# Engineering a nanobody against a VOC domain-containing protein

The starting design is a 122-residue nanobody (VHH) with no reliably predicted position on its target, a VOC domain-containing protein. Every structure and every change in binding described here is computed rather than measured.

Target sequence: MRNEGETPVFRYAHTNIVARDSERLIRFYKEVFHCKSIGETRDLRGPWLDELTGLSGAHITGEHLCLPGYGDDHPTLEIFSYDDMAERGERRVNSCGLAHLAFEVDDVEETLDRVLKAGGCQVGRVVAAEYPGRRAVFVYAGDPEGNIIELQSWRKTDTK

Starting nanobody: EVQLVESGGGLVQPGGSLRLSCAASGFPFGGTLMSWVRQAPGKGLEWVADIQHILNLKYYVDSVKGRFTISRDNAKKSLYLQMNSLRAEDTAVYYCARGLLVSGDEIYIIHRGQGTLVTVSS

Residues are numbered sequentially along each chain, not by an antibody scheme. All edits are in the nanobody, and each mutant is made from, and compared with, the best design so far, called the template.

## 1. V102->W

With V102->W in CDR3, predicted affinity falls. A large aromatic ring replaces a small branched side chain, but neither design docks convincingly, so contacts cannot explain the result. The template is unchanged.

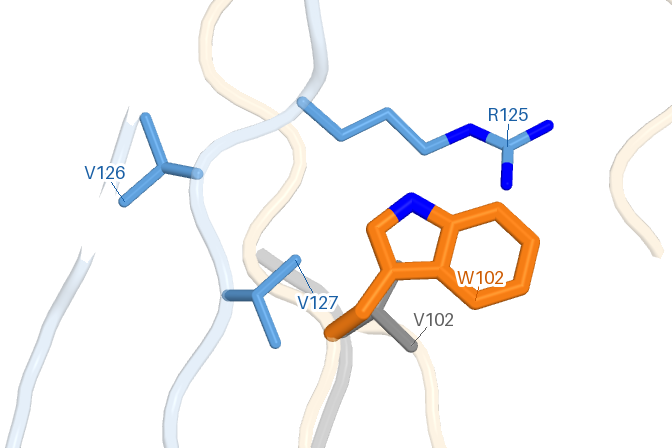
V102->W, with the old side chain in gray, the new one in orange and target residues R125, V126 and V127 in blue. Each close-up shows one of several predicted models, with close polar atoms joined by dashes; only those that persist from model to model count as bonds in the text.

## 2. L55->H + V102->T

Predicted affinity rises with L55->H + V102->T, and a well-defined complex emerges. In CDR2, H55 lies against target E90 and R92 and hydrogen-bonds to E90 and the backbone of R91. In CDR3, the backbone of T102 pairs with that of target strand residues V126 and A128.

Both edits put polar groups near charged target residues, which plausibly helps, but their contributions cannot be separated. This mutant becomes the template.

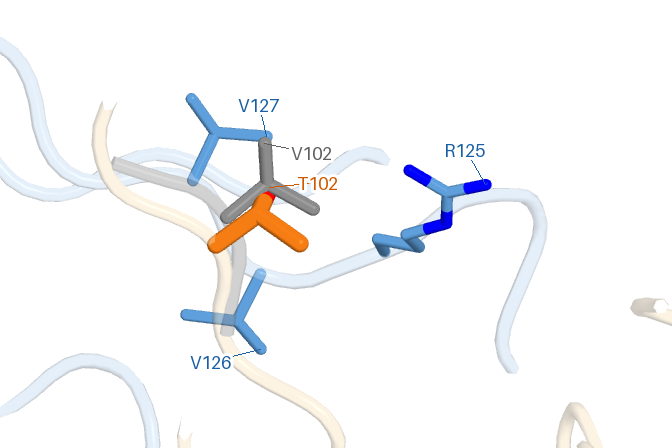
V102->T beside target R125, V126 and V127.

## 3. P28->L

The CDR1 edit P28->L makes predicted affinity fall sharply. P28 rests against L116 and K117 of a target helix, whereas the mutant has no dependable placement. Proline restricts the backbone, so it may shape the loop as well as supply a compact nonpolar contact. P28 stays.

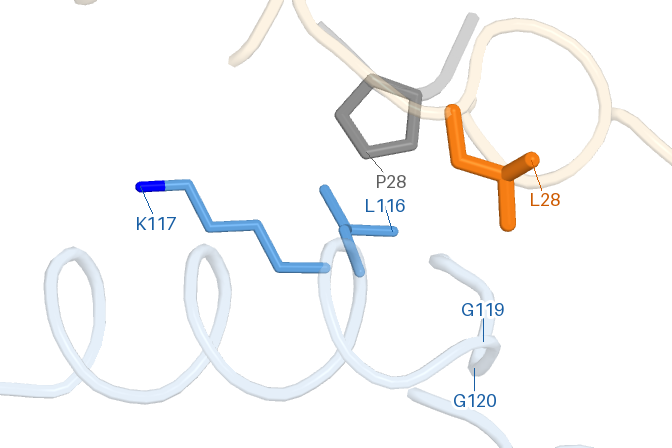
P28->L near target L116, K117, G119 and G120.

## 4. I54->N

I54->N in CDR2 brings a large rise in predicted affinity. Where isoleucine lies against target C121, asparagine hydrogen-bonds to target E90. Its neighbors adjust: H55 lets go of E90, N56 gains a hydrogen bond to it, and farther away T102 settles against target R125.

An amide that donates hydrogen bonds probably suits the nearby glutamate better than a hydrocarbon does. The edit is carried forward.

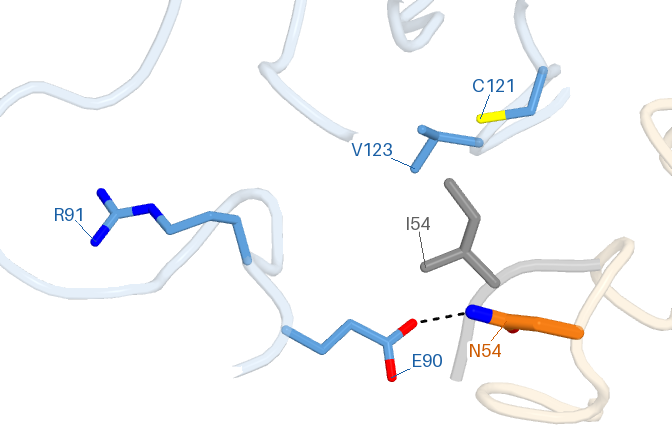
I54->N with target E90, R91, C121 and V123.

## 5. N56->G

Predicted affinity holds about steady after N56->G. This CDR2 position gives up its hydrogen bond to target E90, and the nanobody's T102 loses its packing against target R125. Neither contact appears essential here. With nothing gained, the template keeps N56.

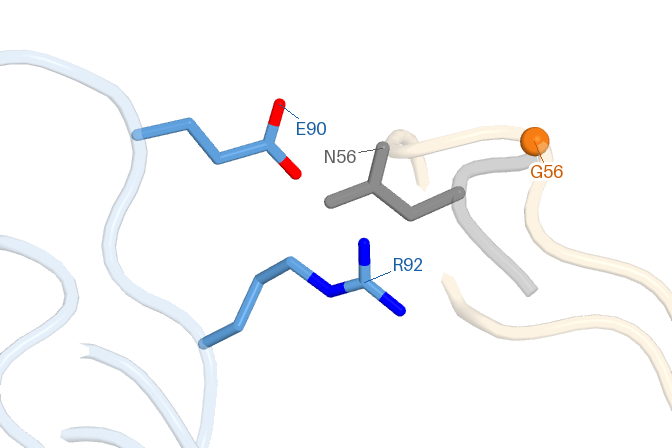
N56->G near target E90 and R92.

## 6. T102->I

With T102->I, predicted affinity falls. Isoleucine preserves the backbone pairing with target V126 and A128 and the contact with R125, and the nanobody's L101 even gains a contact with target V127. Lost contacts are therefore not the explanation; a hydroxyl may simply suit the charged arginine better than extra hydrocarbon. T102 stays.

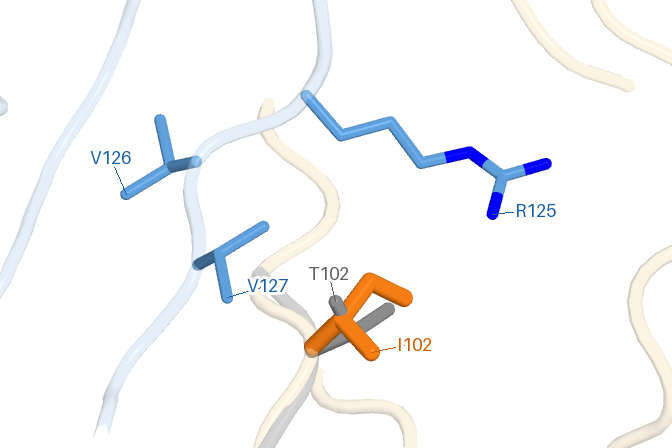
T102->I beside target R125, V126 and V127.

## 7. T102->E + S103->N

The CDR3 pair T102->E + S103->N causes a fall in predicted affinity. E102 keeps the backbone pairing and forms a salt bridge with target R125, while N103 rests on target A128, which serine only grazes.

Stripping water from these larger polar groups may cost more than the contacts repay, although neither edit can be blamed alone. Both are dropped.

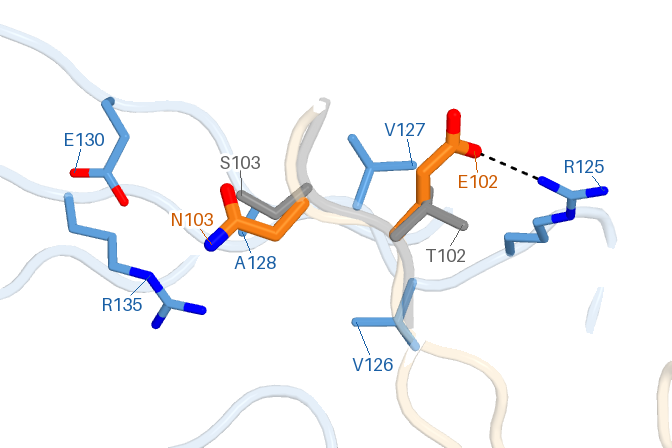
T102->E + S103->N with target R125 to A128, E130 and R135.

## 8. L33->W

Predicted affinity falls steeply with L33->W in CDR1. L33 makes a backbone hydrogen bond to target Q122 and fits against Q122 and G124. The mutant cannot be placed reliably, suggesting that tryptophan is too bulky for this close approach to the target loop. The template retains leucine.

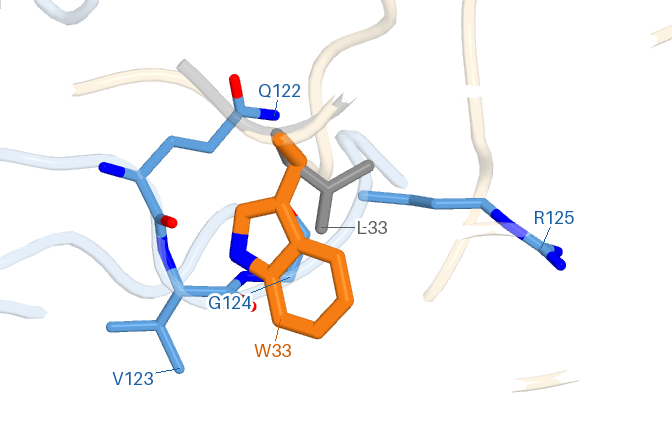
L33->W, laid onto the template's pose, beside target Q122 to R125.

## 9. D50->G + L101->K

Combining D50->G + L101->K produces a large fall in predicted affinity. In the template, D50 of CDR2 forms a salt bridge with target R125, and L101 of CDR3 lies on target V126. The mutant, which has no well-defined pose, removes that acid and puts a charge at a nonpolar contact. Either change could be responsible, and neither is kept.

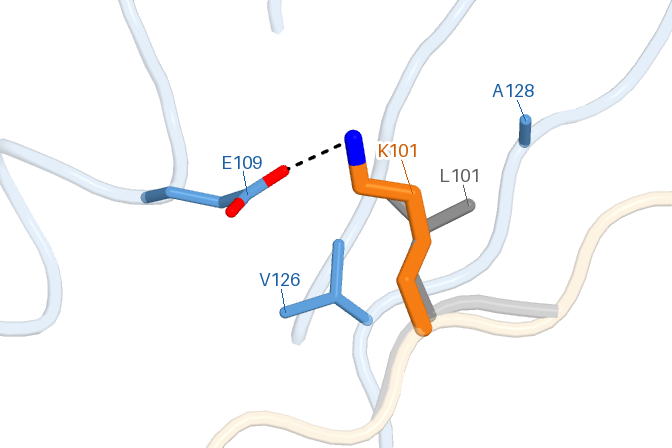
L101->K near target E109, V126 and A128.

## 10. H53->F

After H53->F in CDR2, predicted affinity falls. Both rings sit against target C121, so the contacts leave the difference unexplained. Histidine's smaller size or its polarity may matter, and it remains in the template.

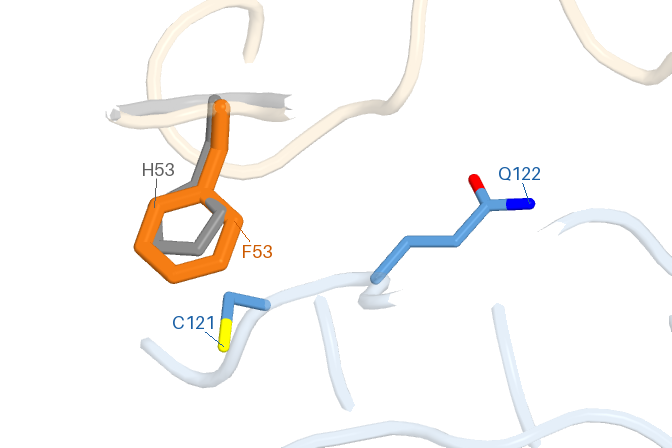
H53->F beside target C121 and Q122.

## 11. Q52->H

Q52->H, also in CDR2, makes predicted affinity fall sharply. Histidine, like glutamine, hydrogen-bonds to the backbone of target V123. The nanobody's N56 loses its bond to target E90, but mutant 5 tolerates that loss. Perhaps a rigid ring reaches V123 less comfortably than a flexible amide. Q52 stays.

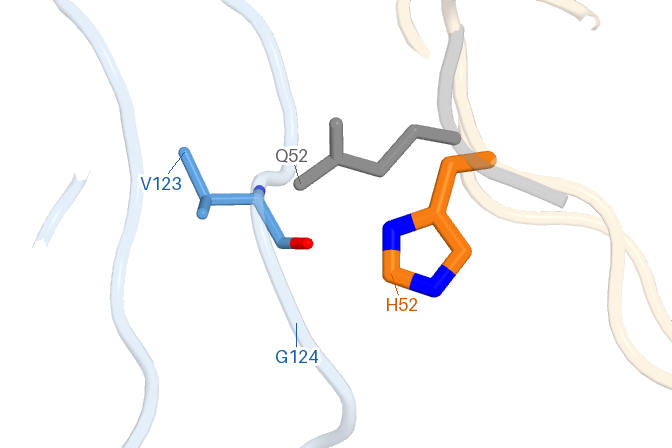
Q52->H beside target V123 and G124.

## 12. L33->W + N56->D

Predicted affinity falls far below the template's with L33->W + N56->D. No reliable pose remains to show what becomes of the contacts of L33 with target Q122 and G124, or of N56 with target E90. Aspartate might repel E90, but tryptophan alone causes a large fall in mutant 8, so the effect of N56->D is unresolved. Both edits are discarded.

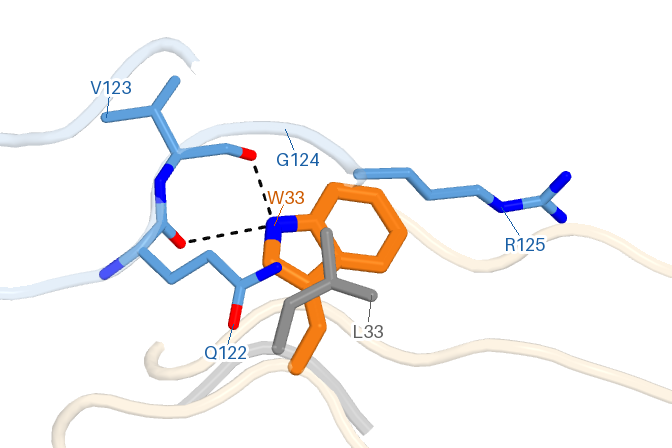
L33->W with target Q122, V123, G124 and R125.

## 13. T32->N

The CDR1 edit T32->N leads to a fall in predicted affinity. Either residue only brushes target L116 and Q122, so contacts offer no explanation, though an effect on loop shape is possible. The template keeps T32.

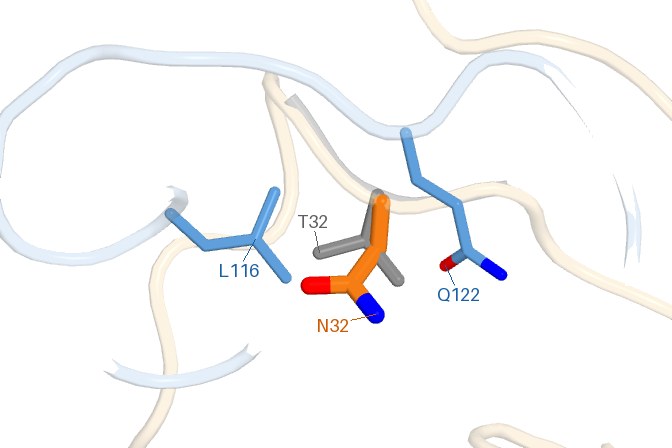
T32->N near target L116 and Q122.

## 14. T102->L

With T102->L, predicted affinity falls steeply. The contacts match those of isoleucine: backbone pairing and packing against target R125 persist, and the nanobody's L101 reaches target V127.

Leucine lacks both threonine's hydroxyl and the beta branching that threonine shares with isoleucine. Such branching favors an extended strand, which may explain why leucine fares worse. T102 is retained.

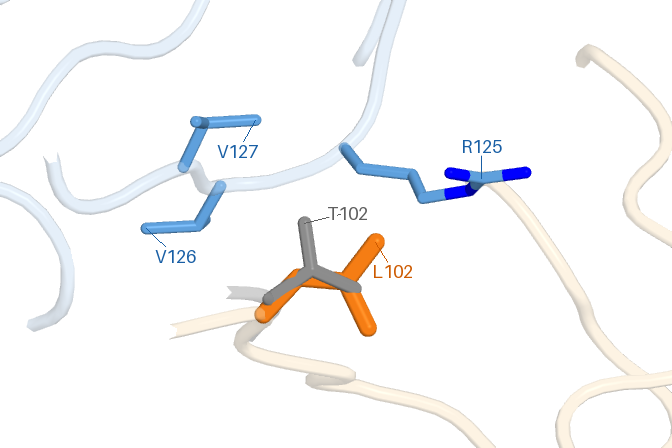
T102->L beside target R125, V126 and V127.

## 15. L33->F

A large fall in predicted affinity follows L33->F. Phenylalanine spreads across target Q122, V123, G124 and R125, but the backbone hydrogen bond to Q122 disappears. As with tryptophan, aromatic bulk probably keeps CDR1 from seating closely. L33 stays.

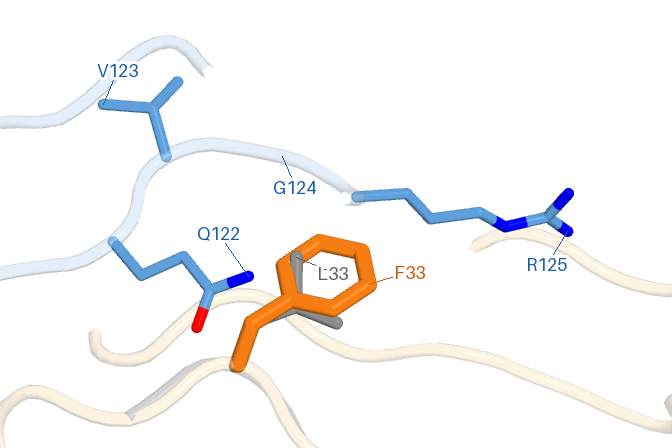
L33->F with target Q122 to R125.

## 16. P28->L

Made on the template that now carries N54, P28->L again makes predicted affinity fall sharply. Proline's contact with target L116 and K117 gives way to an uncertain placement, so the CDR2 edit does not appear to compensate. Proline is kept.

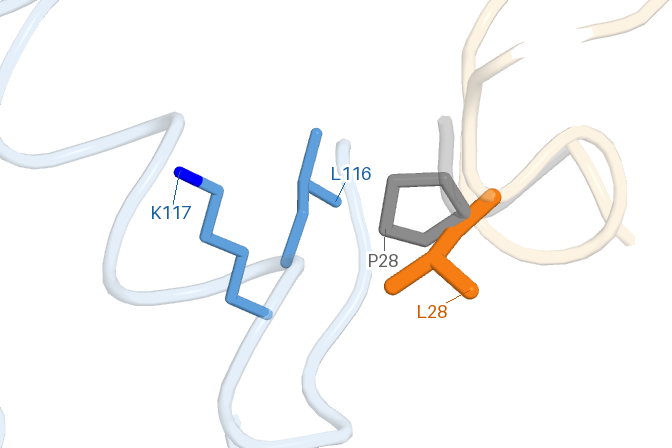
P28->L near target L116 and K117.

## 17. I110->K

Predicted affinity rises greatly with I110->K in CDR3. Isoleucine presents hydrocarbon to target E109, whereas lysine forms a salt bridge with D113 on the same helix. Meanwhile, the nanobody's T102 goes from packing against target R125 to hydrogen-bonding with it. A positive charge probably complements this acidic helix face, and the mutant becomes the template.

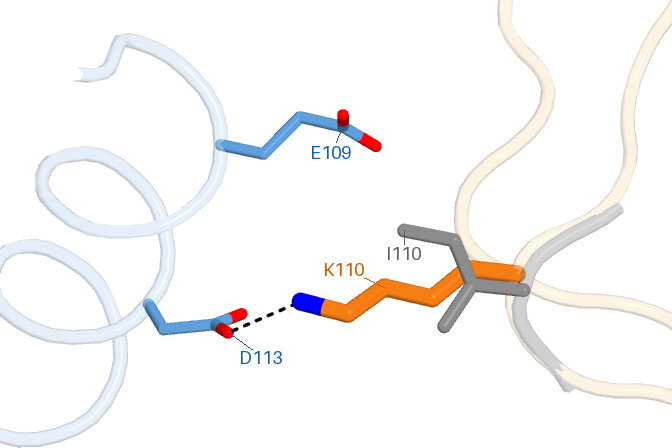
I110->K beside target E109 and D113.

## The resulting design

Mutant 17 is the best of the series. It carries I54->N + L55->H + V102->T + I110->K, has a confidently modelled interface, and lies far above the starting design in predicted affinity.

Final nanobody: EVQLVESGGGLVQPGGSLRLSCAASGFPFGGTLMSWVRQAPGKGLEWVADIQHNHNLKYYVDSVKGRFTISRDNAKKSLYLQMNSLRAEDTAVYYCARGLLTSGDEIYIKHRGQGTLVTVSS

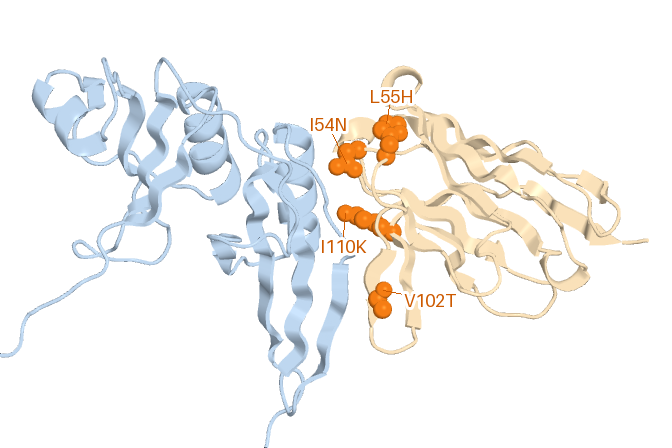
The final complex, with the target in pale blue, the nanobody in pale orange and side chains that differ from the start as orange spheres.

## What this target wants from a binder

The predictions favor a binder that follows the target's backbone from Q122 to A128. Nanobody G31 and L33 hydrogen-bond through their backbones to target Q122, Q52 reaches the backbone of target V123, and L100 and T102 pair with the target strand. Alongside, H53 rests on target C121 and L101 on target V126.

They also favor complementary chemistry around that stretch. Target R125 meets an acid at nanobody position 50, a hydroxyl at 102 and nonpolar surface from W47 and L100. The target helix takes positive charges from R98 and K110 at its D113, and the compact P28 at its L116 and K117. Near target E90, asparagine is preferred to isoleucine at nanobody position 54, while the side chain at 56 appears dispensable.

The predictions disfavor aromatic bulk at nanobody position 33, larger hydrophobic residues at 102, leucine at 28, asparagine at 32, histidine at 52, phenylalanine at 53, and losing D50 and L101 together. Added contact alone is a poor guide here: the favored side chains appear to match local polarity while leaving room for the backbones to meet.